Engineer: The target is the AraC-type arabinose-binding/dimerisation domain-containing protein from Chaetothyriales.

Target sequence: MPVETKTRDTGEKPPTSAFVTNGRAGVDSINGTKQMGVFAGGQVYLDPILMRKDITIVHVNFEPCARTHWHKHEGGQLLKVTAGSGWVCDQGEKPRRISVGDIIWCPPDGIHWHGADDGTFMSHEAISFGRLDWYDPVTDEVYAAKT

Starting minibinder: SEKERRHKAAYAQFEEMLKNPETTAQDLIEFIKAQDPELAPIFLPHFFFSVGRLGFTDDEILAVVSLLYTLMQ

All structures and outcomes here are computed, so the verdicts reflect predicted scores, not measured affinities.

What comes of alanine in place of the binder's Ile42, with leucine in place of Pro45?

Analyst: This candidate is predicted to bind better. Pro45 touches the target's Ile30 and Met36; leucine keeps both and adds the target's Gln35 and Leu46. Ala42 settles against Gln35, which isoleucine only grazes, and Ile30 trades the binder's Leu44 for Pro41 and Met72. Leucine may fill this mostly nonpolar patch better and suit the helix, though the credit could belong to either edit. Both carry forward in the incumbent.

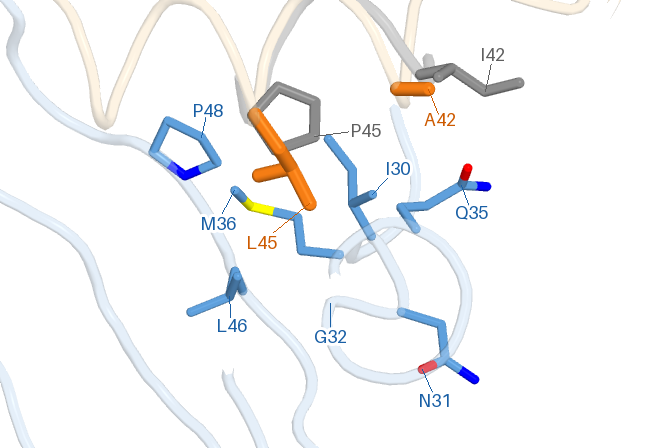
Leucine in place of Pro45 and alanine in place of Ile42, old side chains gray and new orange, with target residues including Ile30, Gln35 and Met36 in blue. Each close-up shows one of several predicted models, with close polar atoms joined by dashes; the discussion ignores those that don't recur across predictions.

Engineer: What about leucine in place of Phe49 and threonine in place of Ile61?

Analyst: The pair comes out far behind in the prediction. Phe49 lies against the target's Met36, Leu46, Leu132 and Trp134, and Ile61 against its Met51, Arg52 and Lys53. The candidate has no reliable placement, possibly because both edits remove nonpolar surface.

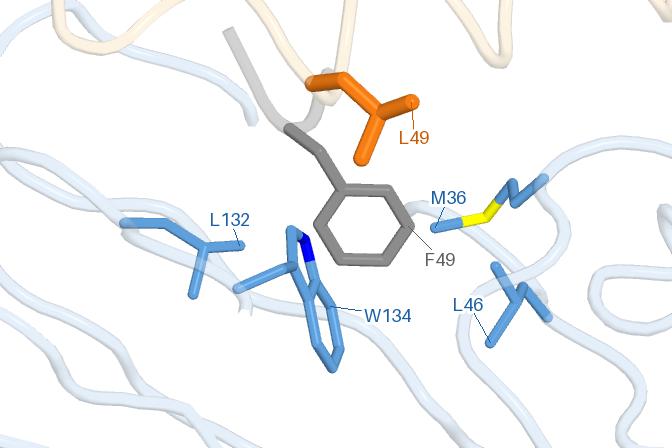
Leucine in place of Phe49, beside the target's Met36, Leu46, Leu132 and Trp134.

Engineer: And glutamine in place of Leu44, with tyrosine in place of Phe49?

Analyst: That is inferior by the score. Gln44 keeps leucine's contact with the target's Met51 and adds its Ile30 and Pro48, while the binder's Phe47 also reaches Met51. Tyr49 loses the target's Leu46 but retains its other partners. Both edits bring polar groups into greasy surroundings, which may cost more than the added contacts repay.

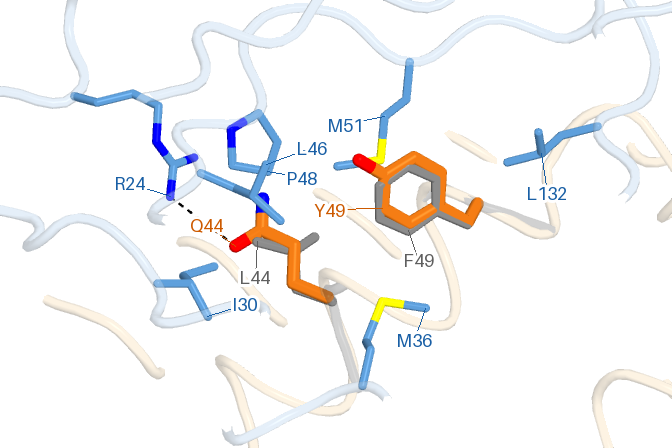
Tyrosine in place of Phe49 and glutamine in place of Leu44, near the target's Ile30, Met36, Leu46 and Met51.

Engineer: How does leucine in place of Phe48 fare, with lysine in place of Asp58?

Analyst: It is predicted to bind far worse. Phe48 nestles among the target's Pro48, Met51, Thr56, Ile57 and Val58. Asp58 rests against the target's Arg52 and hydrogen-bonds to the backbone of Lys53. The new contacts are uncertain, but leucine may underfill the ring's site, and lysine puts a positive charge near two others.

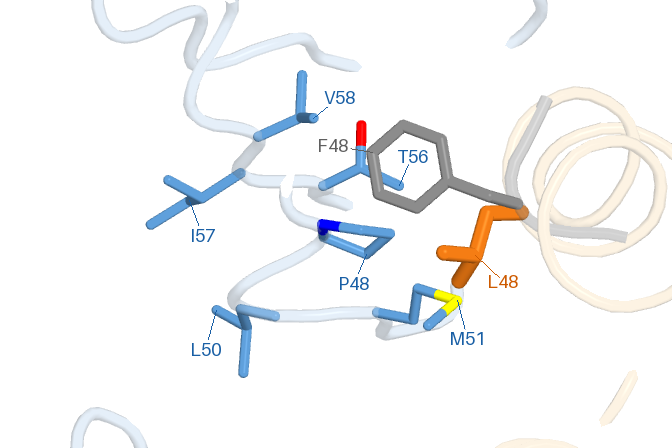
Leucine in place of Phe48, overlaid on the incumbent's pose by the target's Pro48, Met51 and Val58.

Engineer: Suppose we take leucine in place of Ala42 and isoleucine in place of Leu45.

Analyst: That is computed to be highly unfavorable. In the incumbent both positions touch the target's Gln35, and Leu45 also covers its Ile30, Met36 and Leu46. No dependable arrangement emerges for the candidate. Added bulk at 42 or branching close to the backbone at 45 might spoil the fit.

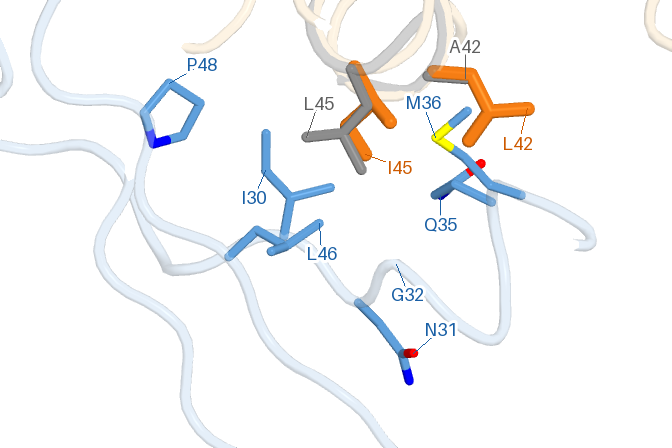
Isoleucine in place of Leu45 and leucine in place of Ala42, overlaid on the incumbent's pose near the target's Ile30, Gln35 and Met36.

Engineer: What happens with aspartate in place of Phe49 and tryptophan in place of Val51?

Analyst: The candidate falls far behind in the prediction, and its position on the target is unresolved. Aspartate would put a charge in the hydrophobic site of Phe49. Val51 only brushes the target's Arg52, Lys53 and Thr56, but there may be too little room there for tryptophan.

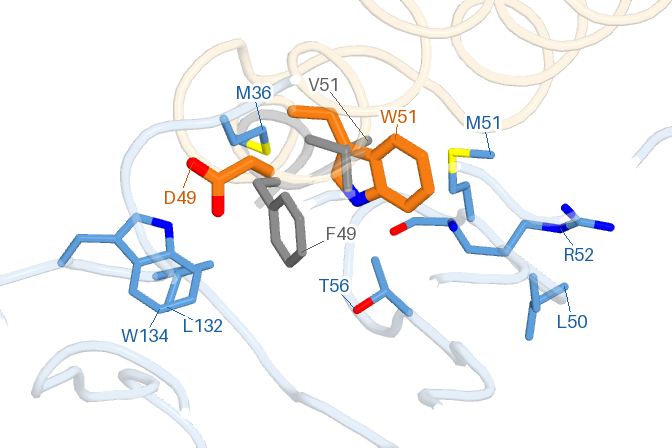
Aspartate in place of Phe49 and tryptophan in place of Val51, overlaid on the incumbent's pose by the target's Met36, Arg52, Thr56 and Trp134.

Engineer: And tryptophan in place of Phe48, plus glutamine in place of Ile61?

Analyst: By the score, that is greatly inferior. Both original residues press against the target's Met51, and neither replacement can be located with confidence. The larger ring may not fit the phenylalanine's site, while glutamine makes a nonpolar contact residue polar.

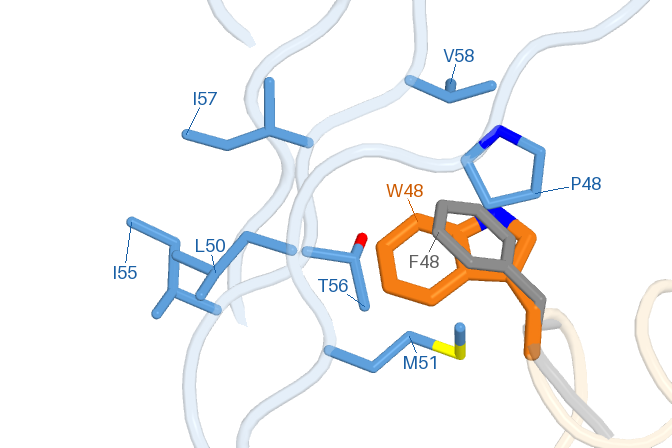
Tryptophan in place of Phe48, overlaid on the incumbent's pose among the target's Pro48, Met51, Thr56 and Val58.

Engineer: What of tyrosine in place of Phe48 with isoleucine in place of Phe49?

Analyst: Predicted binding is much worse, with no trustworthy geometry. The two phenylalanines span the target from Val58 to Trp134. A hydroxyl on the first could be buried without a partner, and isoleucine lacks the flat face of the second; either might be responsible.

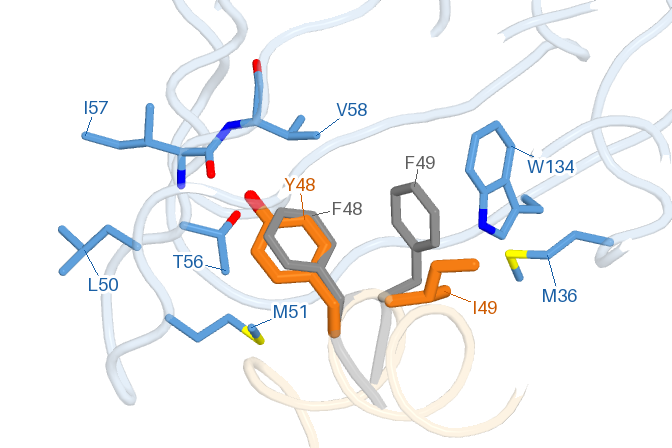
Tyrosine in place of Phe48 and isoleucine in place of Phe49, overlaid on the incumbent's pose by the target's Met36, Met51, Val58 and Trp134.

Engineer: Does isoleucine in place of Phe49 behave differently alongside serine in place of Asp58?

Analyst: This pairing is also computed to be very unfavorable, and its contacts cannot be read reliably. Isoleucine may cover the target's Leu132 and Trp134 less well than the ring does, and serine gives up the negative charge beside its Arg52 and Lys53.

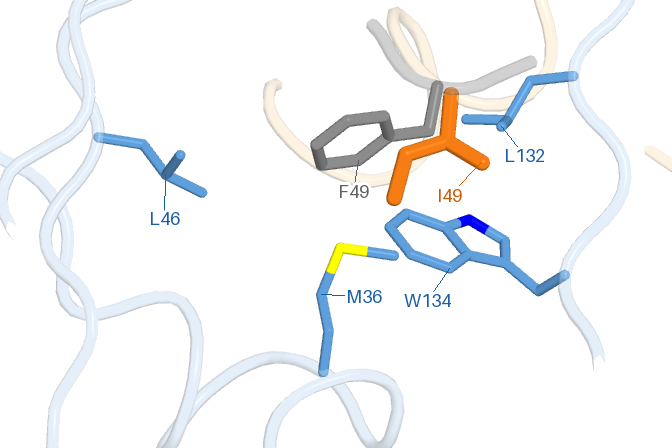
Isoleucine in place of Phe49, overlaid on the incumbent's pose against the target's Met36, Leu46, Leu132 and Trp134.

Engineer: How about threonine in place of Ile61 and alanine in place of Tyr69?

Analyst: They come out far behind in the prediction. On the binder's fourth helix, Ile61 meets the target's Met51 through Lys53, and Tyr69 meets its Val27. The candidate has no settled pose despite keeping both phenylalanines, which suggests that this helix matters too.

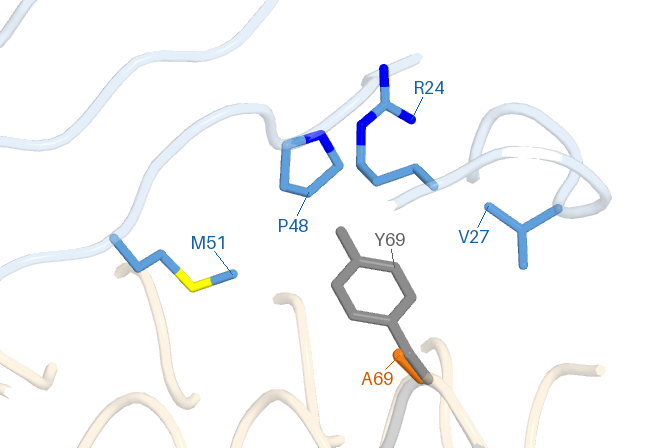
Alanine in place of Tyr69, overlaid on the incumbent's pose near the target's Val27 and Met51.

Engineer: What follows from methionine in place of His46 and isoleucine in place of Phe48?

Analyst: The result is far inferior by the score. His46 touches the target's Met36 and hydrogen-bonds to the backbone of Gln35, a bond methionine cannot donate. Isoleucine may also fit poorly where the ring sits. With the placement in doubt, neither explanation can be confirmed.

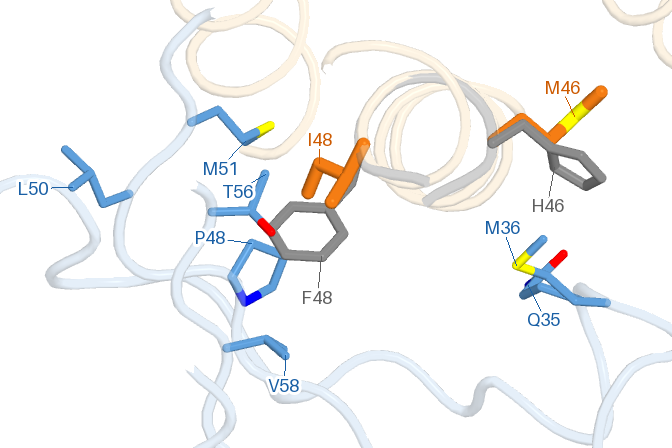
Isoleucine in place of Phe48 and methionine in place of His46, overlaid on the incumbent's pose by the target's Gln35, Met36, Met51 and Val58.

Engineer: And isoleucine in place of Phe48 with threonine in place of Asp58?

Analyst: That too is predicted to bind much worse, without a credible pose. Threonine removes the charge next to the target's Arg52 and Lys53. Suspicion falls again on losing the Phe48 ring, although that edit is never made alone.

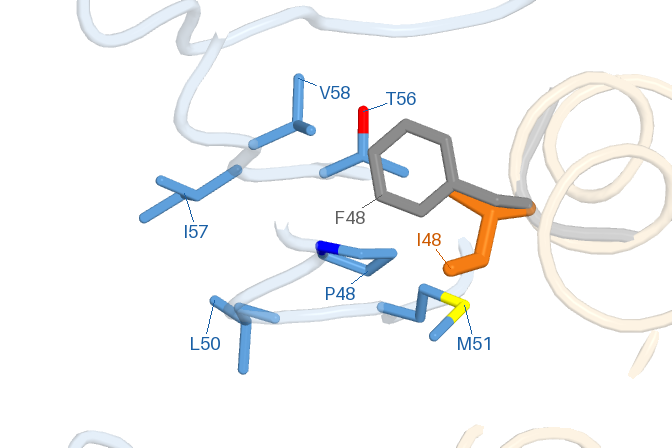
Isoleucine in place of Phe48, overlaid on the incumbent's pose beside the target's Pro48, Met51 and Ile57.

Engineer: What about tyrosine in place of His46 and methionine in place of Phe48?

Analyst: The combination is computed to be strongly unfavorable. Tyr46 has no consistent partner to replace the target's Gln35 and Met36. Met48 leaves the phenylalanine's site for the target's Glu125 and Ile127, and the binder's Phe49 loses the target's Leu46. A flexible chain may anchor this helix less well than a rigid ring.

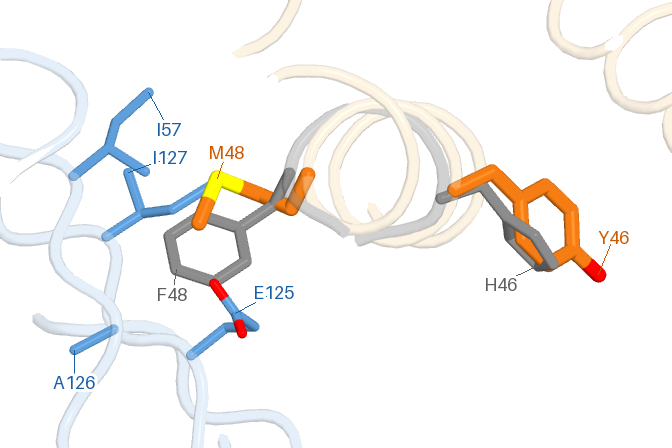
Methionine in place of Phe48 and tyrosine in place of His46, with the incumbent overlaid on the new pose near the target's Glu125 and Ile127.

Engineer: How does leucine in place of His46 do, with alanine in place of Val65?

Analyst: It comes out ahead in the prediction. The new leucine gives up the hydrogen bond to the target's Gln35 and only skims Met36, so that bond appears dispensable. Ala65 still touches the target's Met51, which now also meets the binder's Phe47 and Tyr69. The smaller residue may let its neighbors close around Met51, but the two edits' effects cannot be separated. This candidate becomes the incumbent.

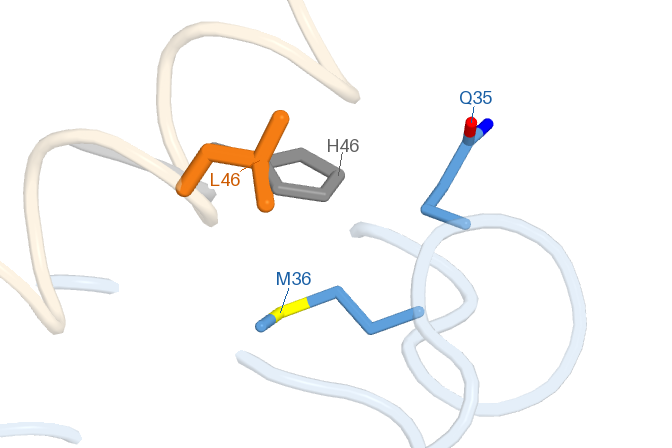
Leucine in place of His46, beside the target's Gln35 and Met36.

Engineer: What do aspartate in place of Leu62 and lysine in place of Thr70 do?

Analyst: They are far inferior by the score. Neither original residue holds a steady target contact, nor does Lys70. Asp62 forms a salt bridge with the target's Lys53, but the binder shifts. Its Phe48 gains the target's Arg52, while Ala42 and Leu45 lose the target's Gln35 and Phe47 loses Met51. The charge pair apparently fails to offset the disturbed packing.

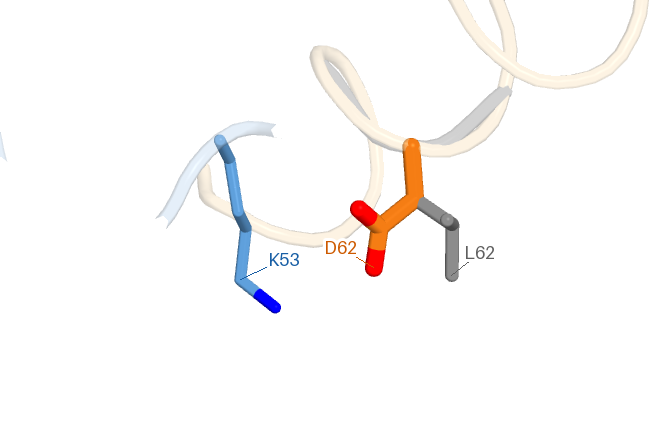
Aspartate in place of Leu62, with the incumbent overlaid on the new pose by the target's Lys53.

Engineer: And valine in place of Tyr11, together with aspartate in place of Leu62?

Analyst: This candidate is predicted to bind far worse. Tyr11, on the first helix, lies against the target's Gln35 and hydrogen-bonds to its backbone, whereas valine hardly reaches it. Asp62 finds no lasting partner here. Both candidates carrying it fare badly, so Leu62 may support the binder's own fold, though the contacts do not show this.

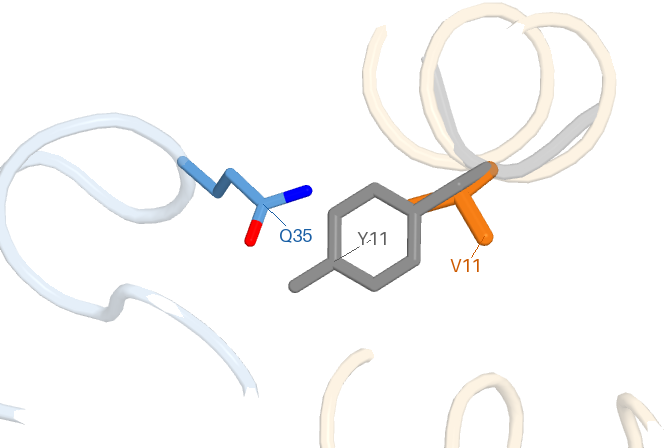
Valine in place of Tyr11, with the incumbent overlaid on the new pose by the target's Gln35.

Engineer: Which design stands highest overall?

Analyst: The incumbent with Ala42, Leu45, Leu46 and Ala65, which has a confidently modelled interface and is predicted to bind far better than the start.

Its sequence: SEKERRHKAAYAQFEEMLKNPETTAQDLIEFIKAQDPELAPAFLLLFFFSVGRLGFTDDEILAVASLLYTLMQ

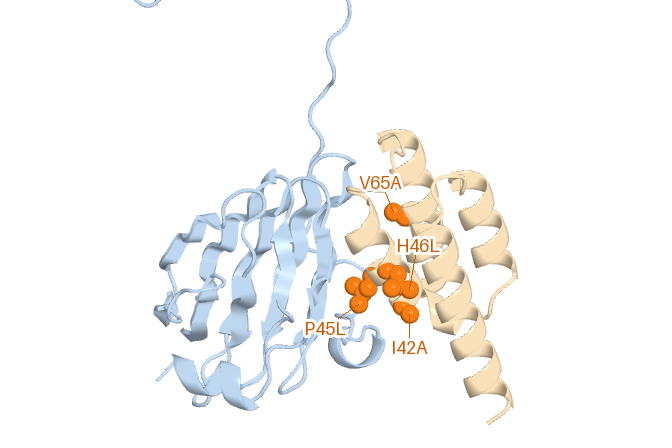
The whole final complex, target pale blue and binder pale orange, with side chains that differ from the start as orange spheres.

Engineer: What does this target want from a binder?

Analyst: The predictions favor a hydrophobic face on the binder's third helix: leucine at 45 against the target's Ile30 and Met36, phenylalanine at 48 among its Pro48, Met51 and Val58, and phenylalanine at 49 by its Leu132 and Trp134. Around that core, the favored design surrounds the target's Met51 with Leu44, Phe47, Ile61, a small Ala65 and Tyr69. It sets Asp58 beside the target's Arg52 and Lys53, and Tyr11 and Ala42 against its Gln35. Binder position 46 needs no side-chain hydrogen bond.

Because the edits come in pairs, single-position preferences are inferences. With that caution, the predictions argue against shrinking, enlarging or adding polarity to Phe48 and Phe49, removing the negative charge at 58, making 61 polar, or trading Leu62 for a charge, even one that can form a salt bridge.